# A nanobody against a DUF7344 domain from Natrialba

The target was a DUF7344 domain-containing protein from Natrialba, with this sequence: MPGSEASNLSRETIYSLFSDRRRRYLLSRLCETRRLTVSTLAGELAERERADGGPDHLSVRREIEIALVHDHLPRLAHCRVLEYTTHDDEIVVTRTFDGESGLLDDLEVMLGTE

The starting nanobody (VHH) was: QVQLQESGGGLVQAGGSLRLSCAASGNLSKIFLPGWYRQAPGKERELVASIFPPVRIKYADSVKGRFTISRDNAKNTVYLQMNSLKPEDTAVYYCAALDFTDDDDDGGGFIPELYWGQGTQVTVSS

Folding the sequences together gives this model.
Amino acid sequence: MPGSEASNLSRETIYSLFSDRRRRYLLSRLCETRRLTVSTLAGELAERERADGGPDHLSVRREIEIALVHDHLPRLAHCRVLEYTTHDDEIVVTRTFDGESGLLDDLEVMLGTE
Amino acid sequence: QVQLQESGGGLVQAGGSLRLSCAASGNLSKIFLPGWYRQAPGKERELVASIFPPVRIKYADSVKGRFTISRDNAKNTVYLQMNSLKPEDTAVYYCAALDFTDDDDDGGGFIPELYWGQGTQVTVSS
Repeated sequence: MPGSEASNLSRETIYSLFSDRRRRYLLSRLCETRRLTVSTLAGELAERERADGGPDHLSVRREIEIALVHDHLPRLAHCRVLEYTTHDDEIVVTRTFDGESGLLDDLEVMLGTE
Repeated sequence: QVQLQESGGGLVQAGGSLRLSCAASGNLSKIFLPGWYRQAPGKERELVASIFPPVRIKYADSVKGRFTISRDNAKNTVYLQMNSLKPEDTAVYYCAALDFTDDDDDGGGFIPELYWGQGTQVTVSS
């Protein structure tokens, strides 16, 4: 069996990736730009959630950063949607879902063959 | 709520060219994966071309070198330039787009799905 292989994500896994509002926003932003920092994403999410009637506290931004670093980024990286690395004391997120055998290929196969 | 409208189909002689357009409107998310699909009589629908900015482009093997997909983000329009057309290119061509970004609905029941246009007929005569 090949060592590292491109995964064909199951329909259930794909739906799970899209089940979280913050993950959908992160994917949207990575479609517009290939690279972003966690600091930028957390700030944008906090402002977006404030505009939707959410709380206006600095603790919300920190909570979002924690969720990105400890939940969302590892989950998305495991599914080969993105990579993230530390550079100059920042976490830089880079999309990989538009590569060969990435999420976009899986979506086209899953949805386009129906 | 994405709405897609194709135009540019018609009758053309073999060797000719057509340019299809797909205008997207409605509550567009920031992310969609536009593509062109086609279905000939008696055949299954197949992907012809898809584009994800800035440079991810896929083509069916049967159209490589003859068709070119492009996108105008300012107009929310996707184009398919079809050159050196052959009778086997005769089909109904559909524009489709995947919407998988955040929307007004609060996450419950969100499912990635393709939104389809109504189709435009391309007929290539010999």

The site was mostly helical. It included the target's hydrophobic Y15, F18, L27, L104, L107 and L111, basic R24 and R48, and acidic D105 and E108, with F97 and D98 on a loop. Numbering ran sequentially along each chain, without an antibody scheme.

All structures and effects came from comparing computed models, and none was measured. Each trial made its swaps on the nanobody in the baseline, the best design up to that point.

## CDR2 and its neighbouring loops

Trial 1, R56I with I57T, was predicted to be severely damaging. Binder R56 had lain against target D98 and L104 and formed salt bridges with target D105 and E108, while binder I57 had no steady partner. The variant could not be placed reliably. Isoleucine cannot pair with acids, which may explain the loss.

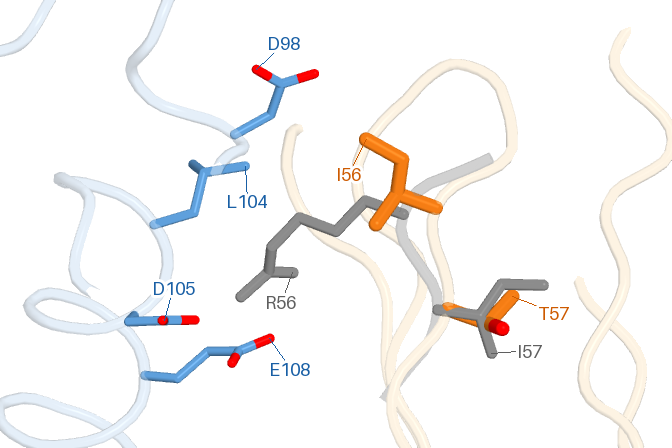
R56I and I57T near target D98, L104, D105 and E108, with old side chains gray, new ones orange and target residues blue. Here and below, any dashes link polar atoms that lie close in one sampled model; some don't hold up in repeat predictions, and the text doesn't count them.

Trial 2 paired R56I with D99N, and predicted binding was greatly reduced. Again no dependable pose emerged. Binder D99 in CDR3 had made no lasting contact, so suspicion fell on the missing arginine, although neither trial isolated it.

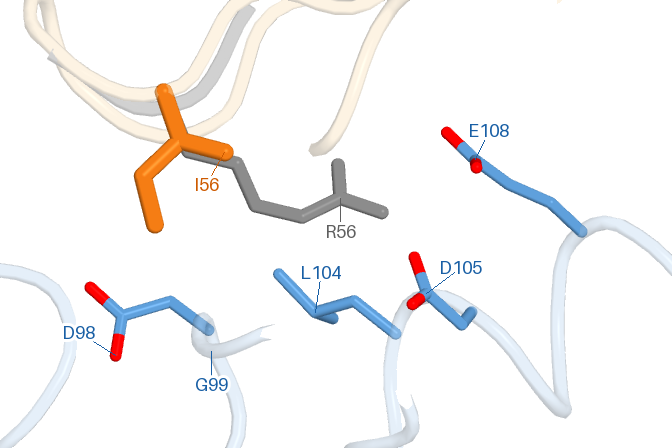
R56I beside target D98, L104, D105 and E108.

In trial 3, I31P with I57T scored far below the baseline. Neither binder residue had held the target steadily, so contacts did not explain the uncertain pose. Proline restricts the backbone and may have reshaped CDR1.

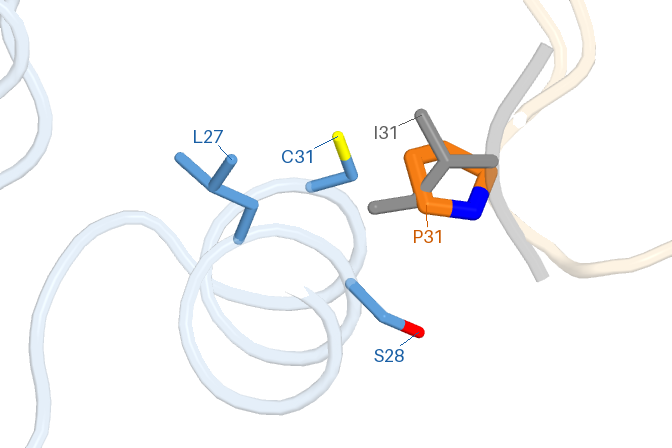
I31P near target L27, S28 and C31.

Trial 4 combined F52I and L98V, with a strongly negative predicted effect. Binder F52 had rested against target C31, F97, D98 and L104, and binder L98 against target L107. The model found no convincing placement, perhaps because the smaller, β-branched side chains filled these spaces poorly.

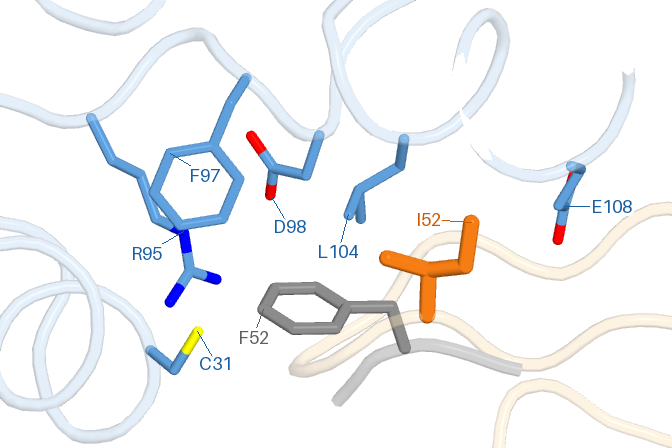
F52I among target C31, F97, D98 and L104.

## CDR1, CDR3 and the surface around target F18

Trial 5, I31M with F100P, was predicted to be highly advantageous and became the baseline. Binder M31 only grazed target C31. Binder F100 had covered target F18 and L27, whereas P100 sat against target S28 and made a backbone hydrogen bond to target R24.

Binder F32 now reached target F18 and L27, and binder S29 gained a backbone-to-backbone hydrogen bond with target E32, though the salt bridge from binder D102 to target R48 was lost. Removing one ring plausibly made room for another and let CDR1 settle, but the credit belonged to both swaps together.

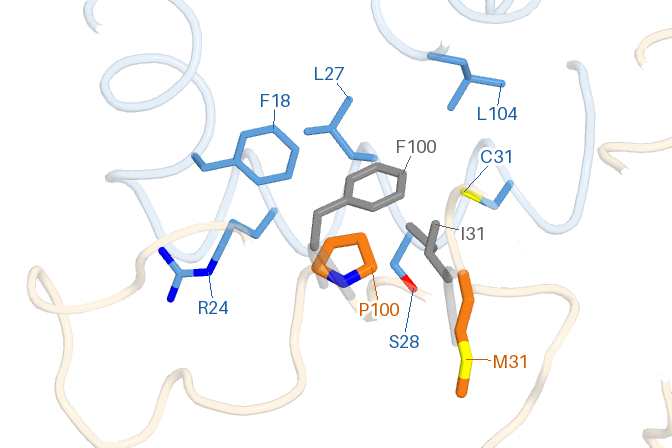
F100P and I31M with target F18, R24, L27, S28 and C31.

## The acidic patch and the CDR3 loop

With R56I and K58R in trial 6, predicted binding fell sharply. Binder R56 and K58 had both formed salt bridges with target D105 and E108, and the variant had no reliable pose. One positive charge was removed and the other reshaped, which probably disrupted that pairing.

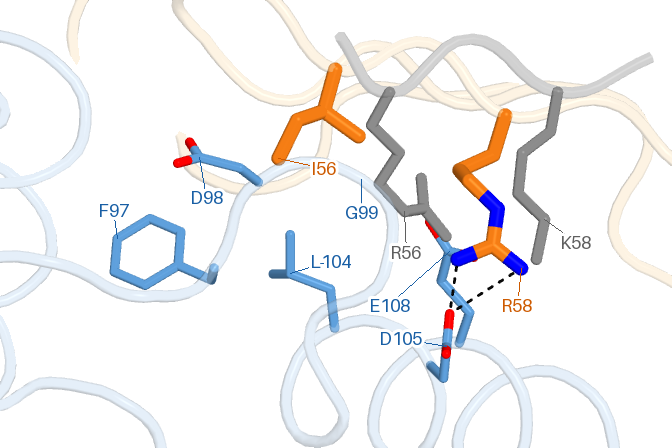
R56I and K58R facing target L104, D105 and E108.

Trial 7 made P100F and L114T and scored far below the baseline. Binder T114 still met target L111, as the leucine had. The restored F100 reclaimed target F18 and gave up the hydrogen bond to target R24. Binder F32 lost target F18, and binder S29 and K30 lost target E32, consistent with the two rings competing for one surface. New contacts to target L111 and E114 did not compensate.

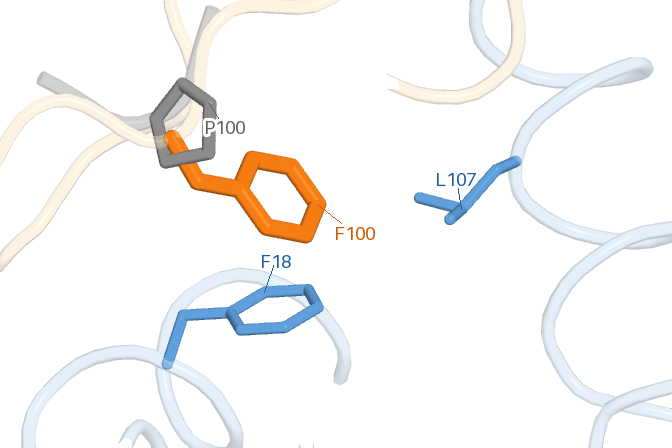
P100F beside target F18 and L107.

The predicted effect of D104L with G107S, in trial 8, was strongly negative. Binder position 104 had no steady contact before or after, and binder position 107 lost only a faint touch on target R24. Yet binder S29 lost its bond to target E32, and binder F32 left target F97 and L104. Local contacts did not explain this, though replacing a flexible glycine could have altered the loop.

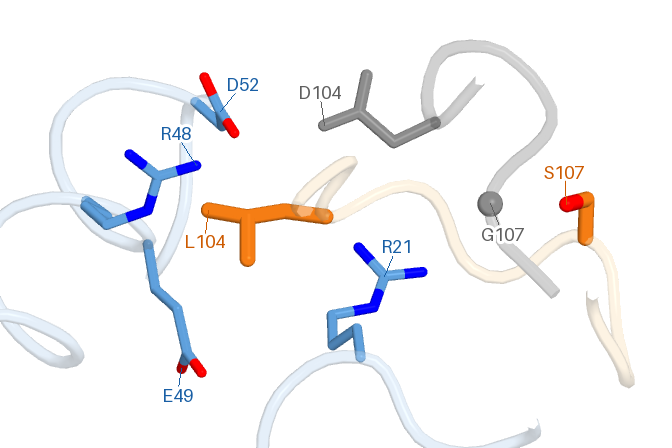
D104L and G107S near target R21, R48, E49 and D52.

## The hydrophobic centre and its borders

Trial 9, F32S with R56I, was predicted to be very damaging. Binder F32 had nestled among target F18, L27, C31, F97, L103, L104 and L107, a space that small, polar serine could hardly fill. The arginine that paired with the target's acids was also gone, and no trustworthy pose remained.

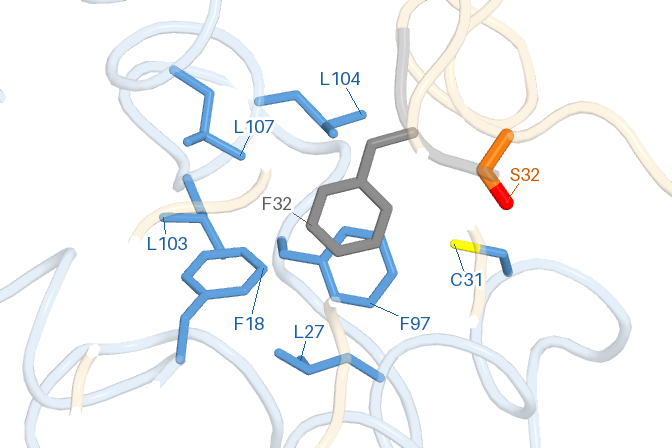
F32S amid target F18, L27, C31, F97, L103, L104 and L107.

Trial 10 introduced M31P and K58R, and predicted binding was greatly reduced. Binder M31 had merely brushed target C31, while binder K58 had paired with target D105 and E108. The pose became uncertain even though arginine kept the charge. Either its bulkier tip or the proline's backbone constraint could have been responsible.

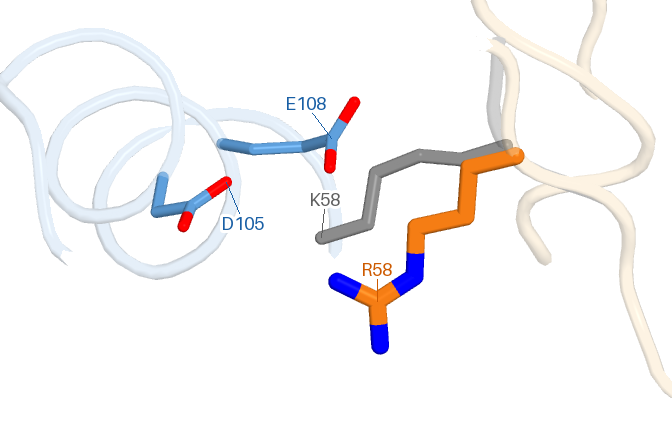
K58R opposite target D105 and E108.

In trial 11, K30P with K58R also scored far below the baseline. Binder K30 had made a backbone hydrogen bond to target S28 and leaned on target E32, and the variant could not be docked with confidence. Proline lacks an amide hydrogen and may have disturbed this stretch. However, every design carrying K58R fared badly, so the blame could not be divided.

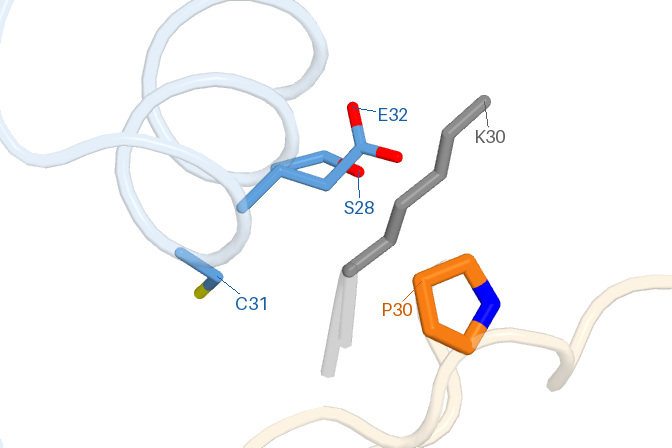
K30P near target S28, C31 and E32.

Trial 12 joined F32S to P100I, with a large negative predicted effect. Binder S32 held nothing steadily, and binder I100 contacted target F18 and L107 in place of target R24 and S28. The pose shifted, separating binder S29, L33 and F52 from target E32, L104 and R95, respectively. Isoleucine apparently could not stand in for the missing ring.

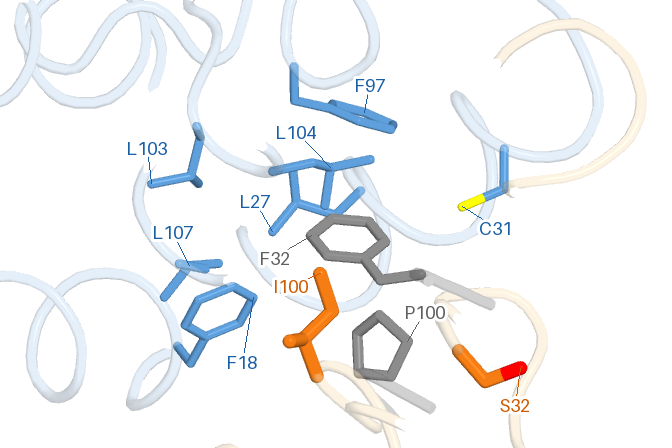
F32S and P100I with target F18, L27, F97, L104 and L107.

Predicted binding dropped steeply in trial 13, with F52P and F110A. Binder F52 had spanned target C31, R95, F97, D98 and L104, but proline kept only the last. Binder F110 had lain on target F18 and R24, whereas alanine just skimmed target Y15 and R24. Binder P53 and P54 picked up target C31 and D98, seemingly too little to replace the rings.

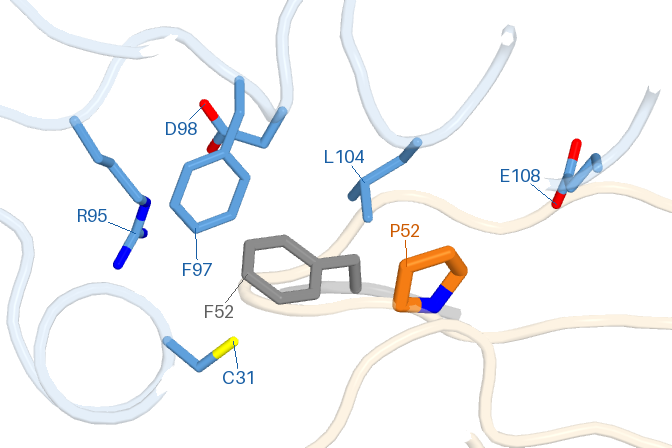
F52P beside target C31, R95, F97, D98 and L104.

Trial 14, F32L with I111L, was predicted to be severely damaging. Binder F32 had occupied the hydrophobic centre and binder I111 had touched target Y15. Both swaps preserved hydrophobicity, yet the model could not settle on a pose, suggesting that shape mattered too.

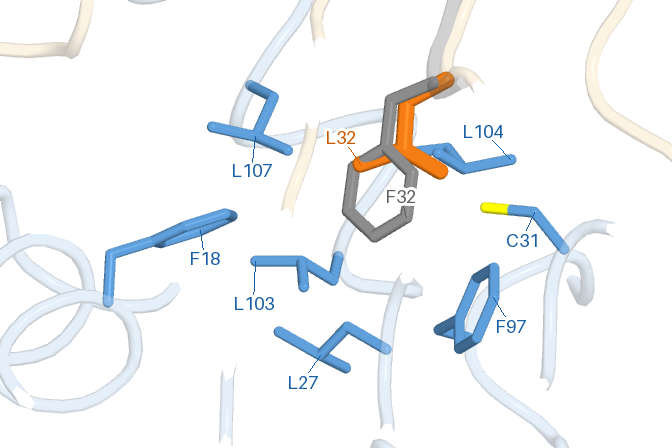
F32L among target F18, L27, F97, L104 and L107.

R56Y and F110S, in trial 15, scored far below the baseline. Tyrosine could not reproduce the salt bridges from binder R56 to target D105 and E108, and serine lacked the ring that had covered target F18 and R24. Either loss might account for the unreliable placement.

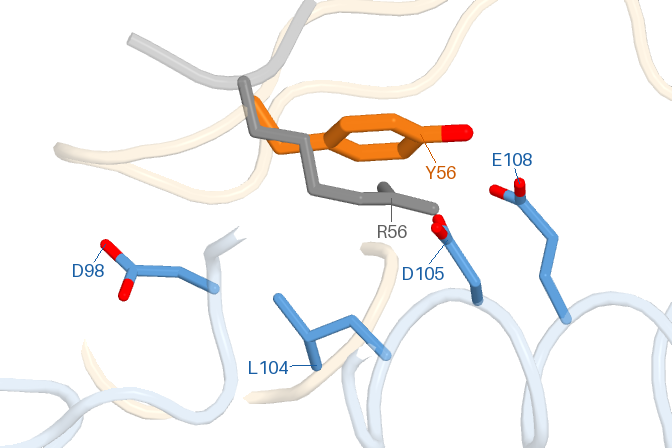
R56Y near target D98, L104, D105 and E108.

For trial 16, S29W with F32Y, the predicted effect was strongly negative, and no credible pose was found. Tryptophan may have crowded the backbone bond between binder S29 and target E32. Tyrosine would have brought a hydroxyl into the largely nonpolar surroundings of binder F32, where burying it could be costly.

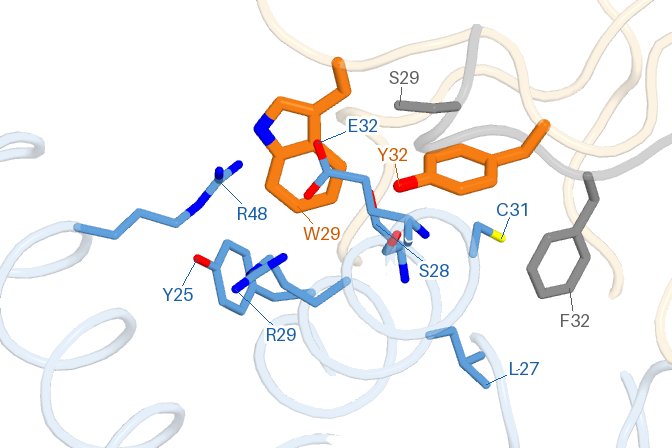
F32Y and S29W with target L27, S28, R29, C31 and E32.

## The flanks at target E32 and Y15

Trial 17 made K30R and P112L, and predicted binding improved, so both entered the baseline. Binder R30 gave up the lysine's backbone bond to target S28 but still lay against it, and formed a salt bridge with target E32 despite the like charge of target R29 nearby. Binder P112 had touched target Y15 and F18, and leucine extended this to target I14, M110 and L111. Binder T101 gained target Y25, while binder I111 lost target Y15. Charge pairing, fuller hydrophobic coverage or both could explain the gain.

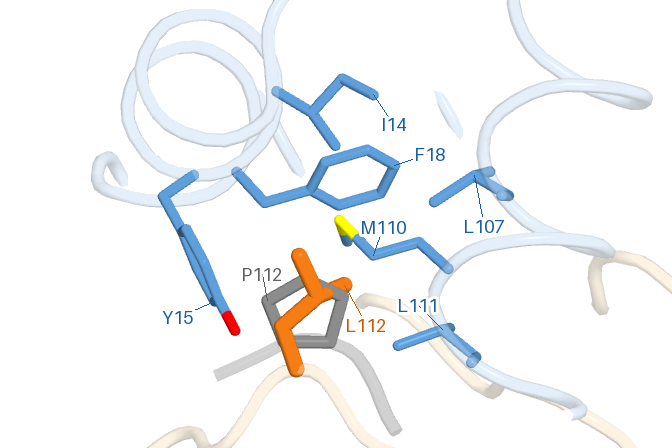
P112L against target I14, Y15, F18, M110 and L111.

Trial 18, F52Y with L112F, scored below the baseline. Binder Y52 kept target C31, F97 and L104 but lost target R95 and D98. Binder F112 exchanged target L111 for L107, while binder L98 and P100 lost side contacts with target F18 and R24, respectively. The larger side chains may have nudged their neighbours out of place.

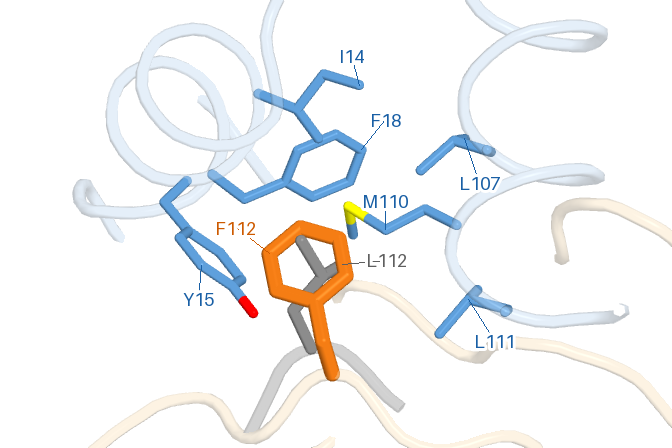
L112F beside target I14, Y15, F18, L107, M110 and L111.

## The whole interface

The best design came from trial 17 and carried K30R, I31M, F100P and P112L. It scored far above the start, with a confidently predicted interface.

Its sequence was: QVQLQESGGGLVQAGGSLRLSCAASGNLSRMFLPGWYRQAPGKERELVASIFPPVRIKYADSVKGRFTISRDNAKNTVYLQMNSLKPEDTAVYYCAALDPTDDDDDGGGFILELYWGQGTQVTVSS

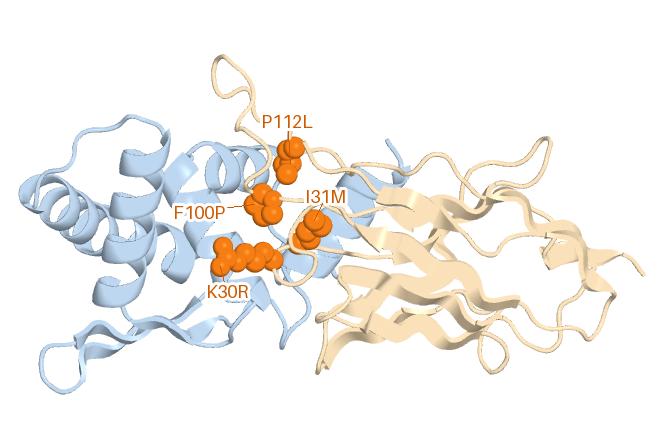
The final complex, with the target pale blue, the binder pale orange and side chains that differ from the start as orange spheres.

Since swaps always came in pairs, preferences at single positions remained inferences. The predictions favored phenylalanine at binder position 32, among target F18, L27, F97 and L107, with proline at binder 100 leaving it room. Around that centre they favored binder F52 against the target's F97 loop, binder F110 over target F18 and R24, and binder L112 near target I14, Y15 and L111. At the polar edges they favored binder R56 and K58 opposite target D105 and E108, and binder S29 and R30 at target E32.

They argued against shrinking the binder's phenylalanines at 32, 52 and 110, adding a hydroxyl at 32 or 52, removing the charge at 56, restoring a large hydrophobic side chain at 100, and placing proline at 30 or 31.